Substitutions in a nanobody against ribosomal protein uL29

The target is large ribosomal subunit protein uL29: MTVLHVQEIRDMTPAEREAELDDLKTELLNARAVQAAGGAPENPGRIKELRKAIARIKTIQGEEGDLQENE

The starting binder is a nanobody, numbered sequentially along its chain: QVQLQESGGGLVQAGGSLTLSCAVSGLTDSNAVLGWFRQAPGKEREFVAAIVTGDGNTYYTDSVKGRFTISRDNAKNTVFLQMNSLKPEDTAVYYCAADTVDVSDSSGYGEDWWYWGQGTQVTVSS

Here is the predicted structure of the unmutated complex.
Amino acid sequence: MTVLHVQEIRDMTPAEREAELDDLKTELLNARAVQAAGGAPENPGRIKELRKAIARIKTIQGEEGDLQENE
Amino acid sequence: QVQLQESGGGLVQAGGSLTLSCAVSGLTDSNAVLGWFRQAPGKEREFVAAIVTGDGNTYYTDSVKGRFTISRDNAKNTVFLQMNSLKPEDTAVYYCAADTVDVSDSSGYGEDWWYWGQGTQVTVSS
Repeated sequence: MTVLHVQEIRDMTPAEREAELDDLKTELLNARAVQAAGGAPENPGRIKELRKAIARIKTIQGEEGDLQENE
Repeated sequence: QVQLQESGGGLVQAGGSLTLSCAVSGLTDSNAVLGWFRQAPGKEREFVAAIVTGDGNTYYTDSVKGRFTISRDNAKNTVFLQMNSLKPEDTAVYYCAADTVDVSDSSGYGEDWWYWGQGTQVTVSS
């Protein structure tokens, strides 16, 4: 996973940001499943970086209005 | 709200097979861990198997590898646990569980990561 800078995230379309968010969530959930299964822990620093990246994308989604209701 | 409803438990002879099902509703995030835990009398609840919905990766505790298979039917929001070559030590209440990511609310609480069903009894007789 390449470290994403804020400007790179802002340059994404709403669909691109949602796709990146899904990818990061999947990686984080895999890391937690490994822990649950009693396997070797993921790198703790990687889990922290995944959480930060997810939070940053969600913040920018809010700033850009990506999640505005279509209903 | 995420809701989980187990079924398929029962009494089975050692060496036999059983399939557990879990109906999942209320899951709004396309990314989750869905899985099974079990609790034998007098013991702590232990992990059995999980599937990550985003990529389909599966995970198993060592004592069930090769005997149990977790799978999922996306169209029906159903998770299955196929249990083969059952042993008396597999006797337990089996719980369906789900874990989701909520970064805005995430604090590492166990409750936020795992939603639980009511459990289904599996009894393996020798």

Every complex described here is a computed model, and every binding outcome is a prediction drawn from those models rather than a measurement.

1. Does T100→V/S107→T improve predicted recognition of the target? Yes, recognition improves, and this candidate becomes the parent, the design that subsequent substitutions build on and are compared with. Both positions are in the binder's CDR3. T100 only grazes target L29 and R32, whereas V100 makes a backbone hydrogen bond to R32. S107 has no lasting contact, and T107 brushes the same arginine. The new bond may explain the gain, though neither substitution is tested alone.

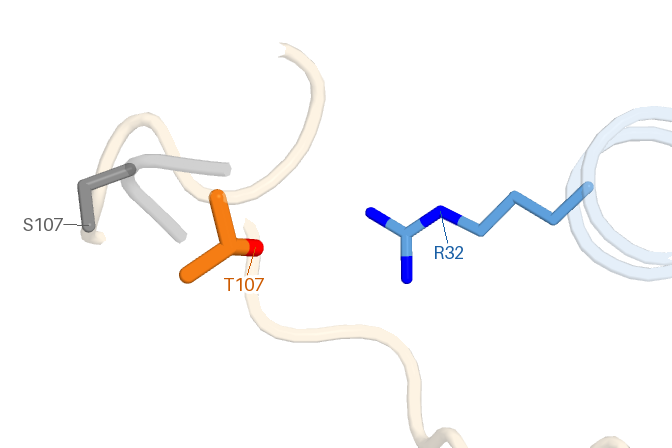
Binder S107→T beside target R32, with the old side chain gray, the new one orange and target residues blue, as in all the close-ups. These views use one predicted model apiece and draw its polar contacts as dashes; the description keeps to bonds found in a majority of the models.

2. Which tag does the prediction give D102→V/D112→E: better, worse or tie? Worse, so the parent stays. One CDR3 aspartate becomes hydrophobic, and the other keeps its charge on a longer side chain. Neither position holds a contact with the target before or after, so the contacts leave this decline unexplained.

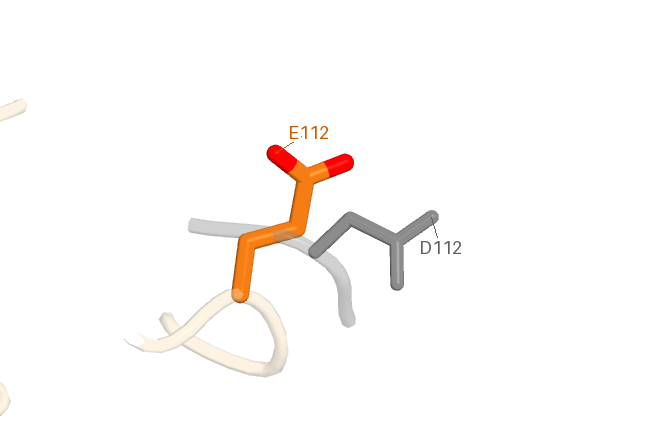
Binder D112→E, with no target residue near enough to draw.

3. Up, down or flat: where does predicted binding go after V33→K/Y59→N? Far down, and the candidate is dropped. In the parent, V33 in CDR1 rests against target L29 and A33, while Y59 in CDR2 hydrogen-bonds to target N30 and covers A33 and V34. The candidate cannot be placed reliably on the target. Plausibly, lysine brings a charge to a nonpolar patch and asparagine is too small to replace the ring.

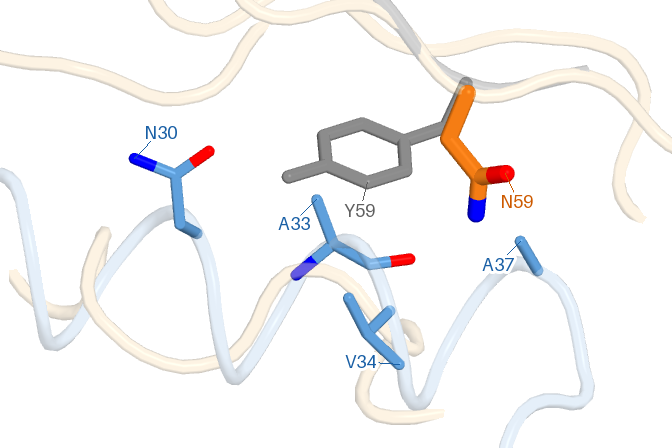
Binder Y59→N near target N30, A33, V34 and A37, with the variant laid onto the parent's pose.

4. Is the target expected to be better recognized after D55→N/V100→T? No, recognition worsens, and the parent is kept. D55 in CDR2 lies against target T26 and hydrogen-bonds to N30, and V100 supplies the backbone bond to target R32. The candidate neutralizes the first and returns the second to threonine. Its modeled position is too uncertain to show which contacts survive, and either change could be responsible.

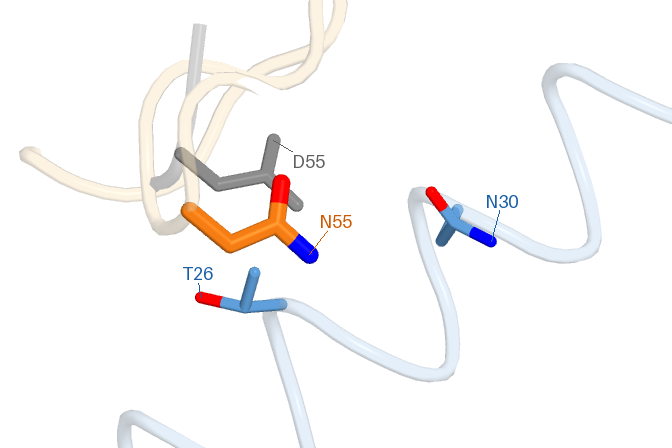
Binder D55→N beside target T26 and N30.

5. Better, worse or tie: what is the forecast for N57→F/Y59→H? Much worse, and neither substitution is retained. Both original CDR2 residues hydrogen-bond to target N30, and Y59 also covers target A33 and V34. No trustworthy arrangement emerges for the candidate. Phenylalanine has no side-chain group for that bond and histidine has less reach than tyrosine, so N30 may lose two partners at once.

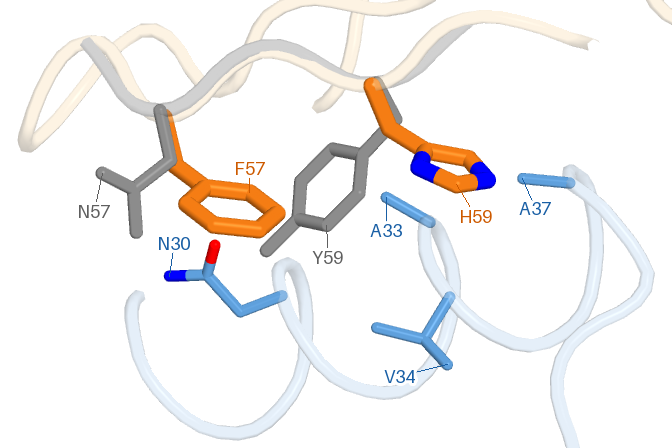
Binder N57→F/Y59→H near target N30, A33, V34 and A37, with the variant laid onto the parent's pose.

6. After A32→V/W113→Y, is modeled binding up, down or flat? Down, so the parent stands. Binder position 32, in CDR1, only skims target L29 with either side chain. In CDR3, W113 has no persistent contact in the parent, and Y113 just reaches target R32. The binder shifts on the target and its D112 gains a salt bridge to R32. These contacts do not account for the decline.

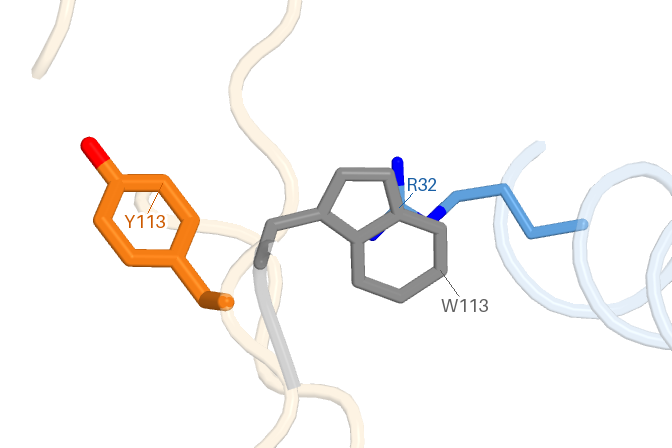
Binder W113→Y beside target R32.

7. Does S30→K/D99→Y/V101→I/D102→V confer better recognition in the model? Yes, and this candidate is the new parent. In CDR1, K30 forms a salt bridge with target D22 where serine made no lasting contact. In CDR3, Y99 gives up the aspartate's salt bridge to target R32, but still lies against that arginine, hydrogen-bonds to it and also reaches target L29. I101 keeps the valine's contacts with target K25, L28 and L29, and V102 grazes target R51. The binder shifts, and its D112 now pairs with R32. More nonpolar contact with the arginine still paired is a plausible benefit, but the credit belongs to all four substitutions together.

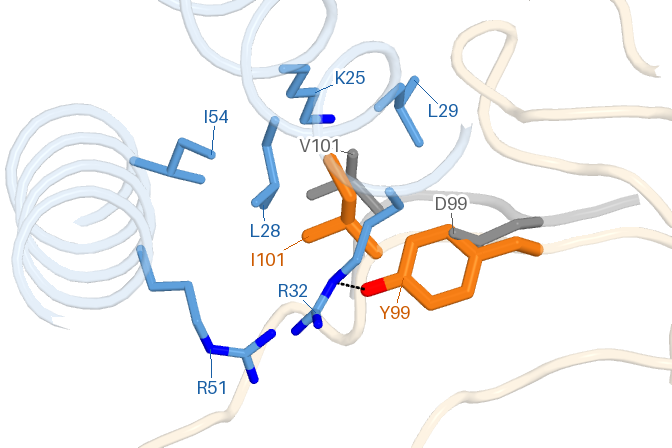
Binder D99→Y/V101→I among target K25, L28, L29, R32, R51 and I54.

8. How is V33→I tagged by the prediction: better, worse or tie? Better, and it is carried forward. Isoleucine preserves the valine's contacts with target L29 and A33 and extends to R32, while binder K30 gains a salt bridge to target E18. Here the substitution is isolated, so it earns the credit. The likely reason is that one extra carbon fills space against the target helix while keeping valine's branch next to the backbone.

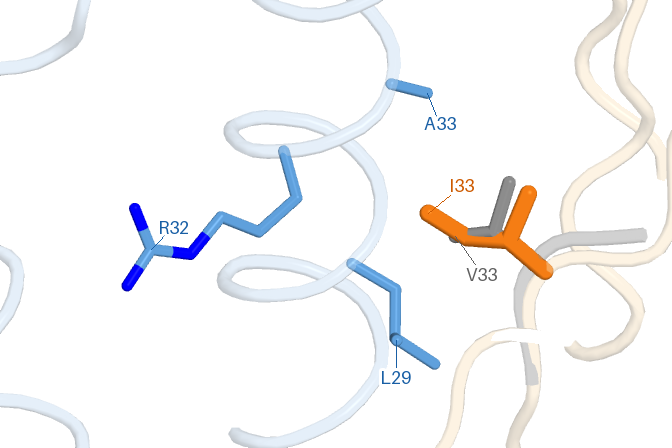
Binder V33→I against target L29, R32 and A33.

9. Is computed binding up, down or flat with I101→Y/G108→Y? Down, and the candidate is set aside. Y101 keeps target L28 but trades K25 and L29 for R51 and I54. Y108 loses the glycine's backbone hydrogen bond to target R51 and only brushes A55 and T59. Binder V103 gains contact with target K58, but the bond from V102 to target R51 and the bridge from K30 to target E18 both disappear. Two large rings seem to disrupt more than they add.

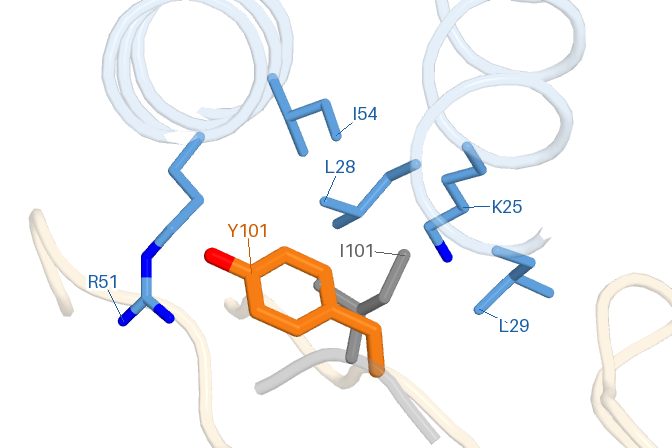
Binder I101→Y among target K25, L28, L29, R51 and I54.

10. Does predicted recognition improve with N57→T/I101→S/G108→Y/D112→S? No, it worsens greatly, and the parent is unchanged. All four positions serve the parent's interface: N57 bonds to target N30, I101 sits against target K25, L28 and L29, G108 bonds to target R51, and D112 bridges target R32 and R51. The model finds no dependable placement for the candidate. Small serines can supply neither the nonpolar bulk nor the charge, which probably contributes.

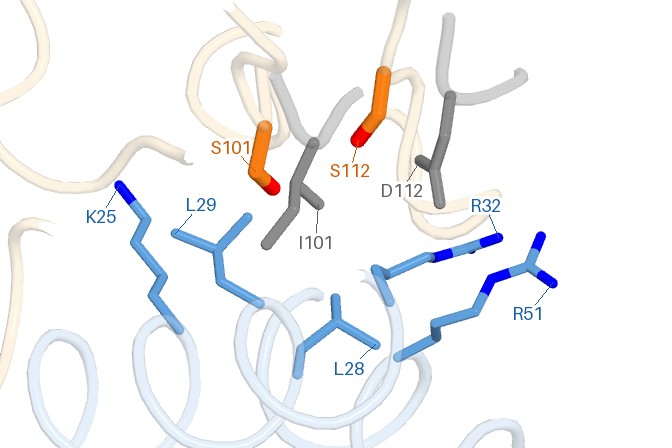
Binder I101→S/D112→S near target K25, L28, L29, R32 and R51.

11. Which tag fits the modeled N31→D/G54→L/D55→G/I101→L candidate: better, worse or tie? Worse, so it goes no further. D31 in CDR1 adds a salt bridge to its contact with target K25, and L54 in CDR2 settles against target K25 and T26, where glycine hardly reached T26. However, G55 loses the aspartate's hold on target T26 and N30, and L101 keeps only target L28. The links from binder K30 to target E18 and from G108 to target R51 also go. The losses apparently outweigh the gains.

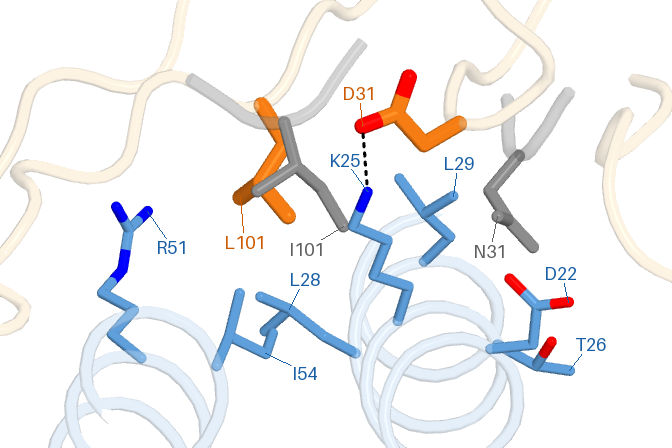
Binder N31→D/I101→L among target D22, K25, T26, L28, L29, R51 and I54.

12. Up, down or flat: what is expected of binding after D55→N/Y59→L? Sharply down, and the parent remains. N55 only grazes target T26 and N30. L59 still covers target A33 and V34 but has no hydroxyl for N30. Binder V52 and N57 lose their contacts with N30 too, and V102 loses its bond to target R51. The CDR2 contacts around target N30 appear to depend on one another.

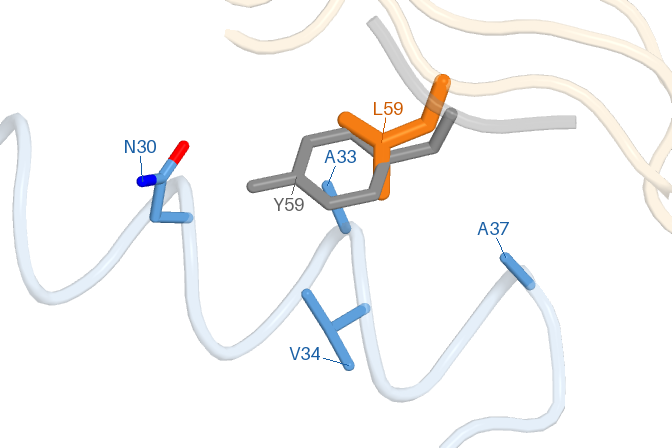
Binder Y59→L near target N30, A33, V34 and A37.

13. Does the model favor recognition after I101→E/V102→T? No, recognition worsens, and both substitutions are discarded. E101 forms salt bridges with target R32 and R51 and keeps L28, but leaves K25 and L29. Backbone bonds to target R51 vanish from binder positions 102, 108 and 110, although V103 now leans on that arginine. New charge pairs seem a poor exchange for the isoleucine's fit and the loop's backbone bonds.

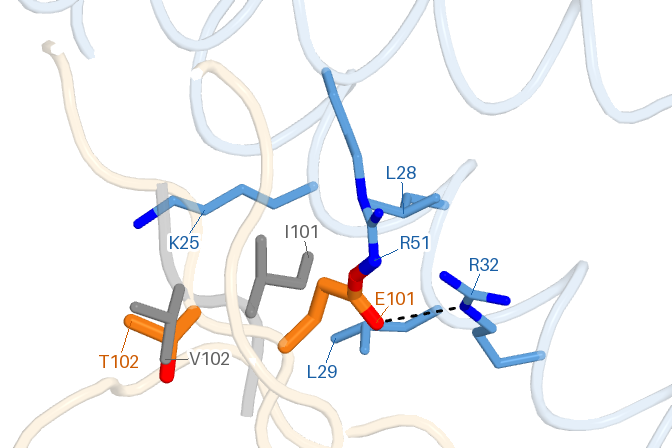
Binder I101→E/V102→T near target K25, L28, L29, R32 and R51.

14. Better, worse or tie: how does E111→D come out in the prediction? About a tie, so the parent keeps E111. This CDR3 glutamate only brushes target R51, and the shorter aspartate makes no lasting contact. Binder G110 loses its backbone bond to R51 without evident cost. Position 111 seems peripheral, at least when its charge is preserved.

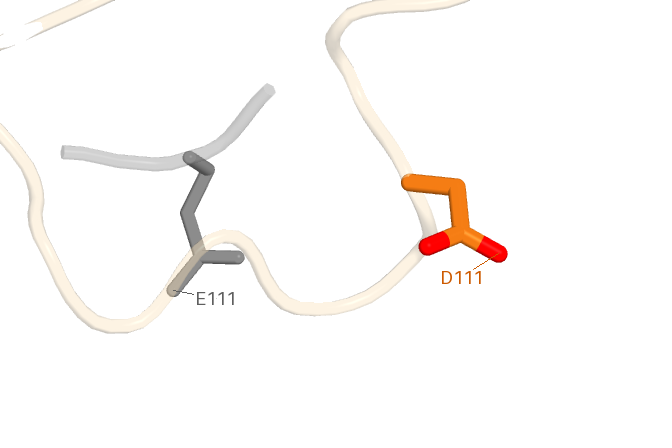
Binder E111→D, with the parent laid onto the new pose and no target residue near enough to draw.

15. Does D29→I/Y59→R send predicted binding up, down or leave it flat? Far down, and the candidate is rejected. In CDR1, I29 loses the aspartate's salt bridge to target K25 and finds no replacement. R59 stretches across target A33, V34 and A37 but lacks the tyrosine's bond to N30. Binder V103 gains a backbone bond to target K58, while K30 loses target E18. As with leucine at 59, covering the nonpolar patch may be insufficient, though the loss at 29 could matter as well.

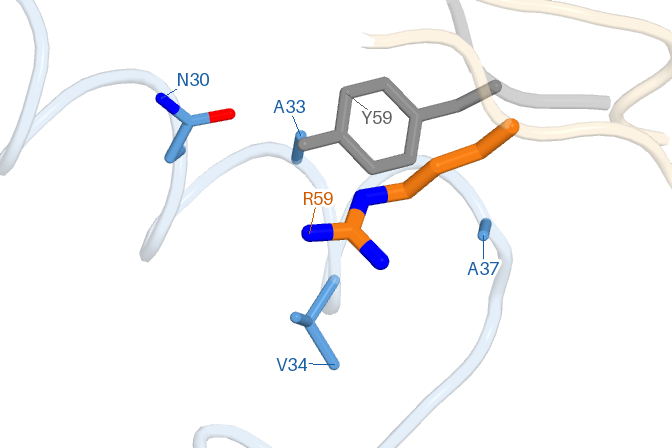
Binder Y59→R near target N30, A33, V34 and A37.

16. Is modeled recognition improved by N31→F/N57→D? No, it worsens, and the parent holds. F31 lies against target D22 as well as K25, but D57 only skims target N30, where asparagine made a hydrogen bond. Binder K30 again loses target E18. Aspartate lacks asparagine's hydrogen-bond donor, and phenylalanine sets a nonpolar ring beside an acid; either could explain the decline.

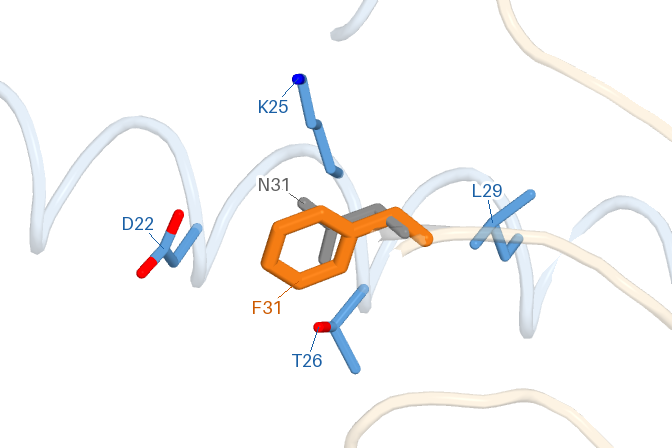
Binder N31→F among target D22, K25, T26 and L29.

17. What tag does G110→V/D112→E earn in the prediction: better, worse or tie? Better, and it becomes the parent. V110 retains the glycine's backbone bond to target R51 and adds side-chain contact with R51, I54 and A55. E112 maintains the salt bridges to target R32 and R51. Binder V103 comes to rest on target K58, while V102 and G108 give up their bonds to R51. The added nonpolar contact is the likeliest source of the gain, although the pair is not separated.

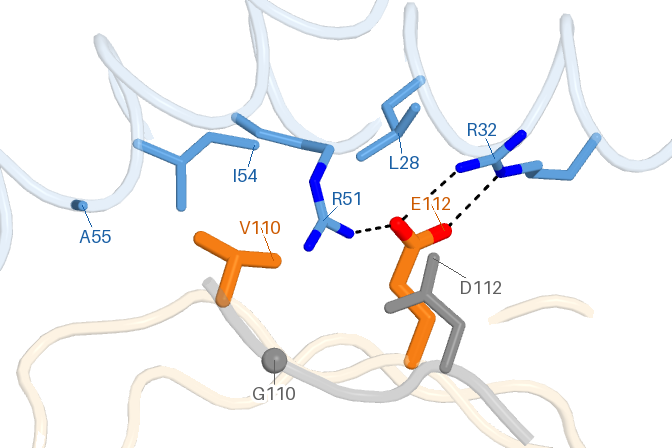
Binder G110→V/D112→E among target L28, R32, R51, I54 and A55.

18. With I33→L/E112→D, is binding computed to be up, down or flat? Steeply down, so the parent is retained. D112 makes the same salt bridges to target R32 and R51 as the glutamate. L33, however, keeps only target A33 and loses L29 and R32. That points toward position 33: leucine matches isoleucine in size but branches farther from the backbone, and shape appears to matter here.

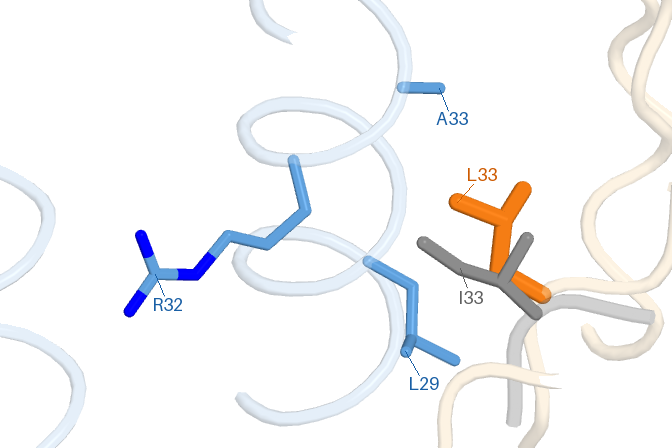
Binder I33→L near target L29, R32 and A33.

19. Does I33→Y/G108→H bring better predicted recognition? No, it is far worse, and the parent stays. Y33 touches target A33 but loses L29 and R32, and H108 gives up the glycine's faint contact with target A55. Hydrogen bonds from binder N31 to target D22 and from N57 to target N30 also disappear. A ring at 33 probably fits poorly and unsettles both CDR1 and CDR2, though the histidine may contribute.

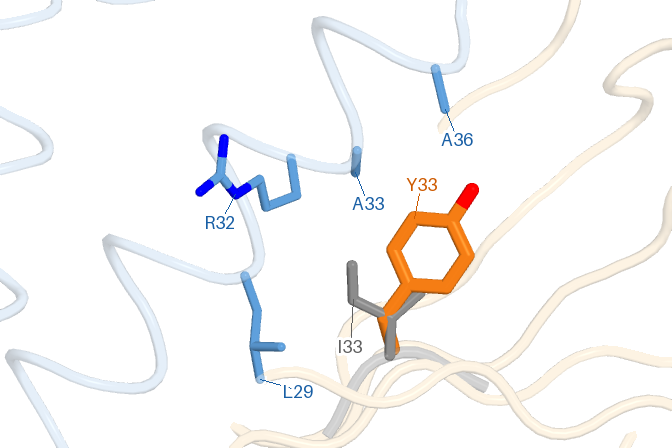
Binder I33→Y near target L29, R32, A33 and A36.

The best design overall is candidate 17, which carries S30→K/V33→I/D99→Y/T100→V/V101→I/D102→V/S107→T/G110→V/D112→E. It has a confidently modeled interface and is predicted to bind far better than the starting nanobody.

Its sequence is: QVQLQESGGGLVQAGGSLTLSCAVSGLTDKNAILGWFRQAPGKEREFVAAIVTGDGNTYYTDSVKGRFTISRDNAKNTVFLQMNSLKPEDTAVYYCAAYVIVVSDSTGYVEEWWYWGQGTQVTVSS

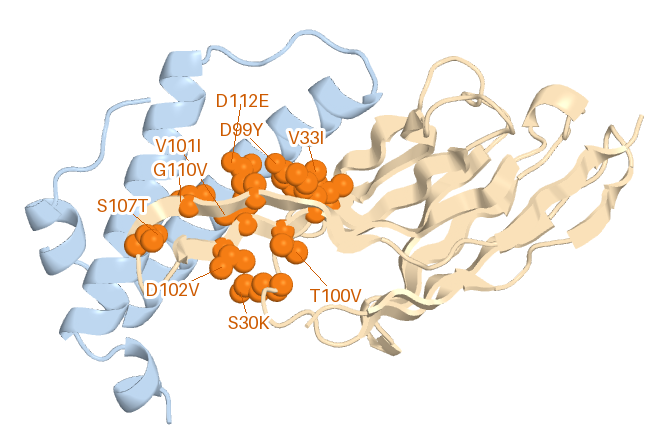
The whole final complex, with the target pale blue, the binder pale orange and the side chains that differ from the start shown as orange spheres.

What, then, does this target want from a binder? The predictions favor closely fitted nonpolar side chains along its helical surface. Binder I33, Y99 and I101 gather around target L29, with I101 also reaching L28 and K25, and framework F47 covers target A36 and A37. Isoleucine at 33 has the clearest support, since it improves the prediction on its own. Binder V110 and V103 extend the contact toward target I54, A55 and K58.

The predictions also favor keeping the polar partners in place. Target N30 takes hydrogen bonds from binder D55, N57 and Y59, with V52 alongside, and tyrosine at 59 both makes its bond and covers target A33 and V34. In CDR1, D29 pairs with target K25, while K30 and N31 engage target D22. An acid at binder position 112 bridges target R32 and R51.

The models argue against lysine, leucine or tyrosine at binder position 33, and against tyrosine, serine, leucine or glutamate at 101. Every candidate that alters 55, 57 or 59 also fares worse, those altering 59 by a wide margin. All these substitutions come with others, so the warnings rest on recurring patterns. Across them, the predictions favor new contacts that leave the fit around target L29 and the hydrogen bonds to target N30 intact.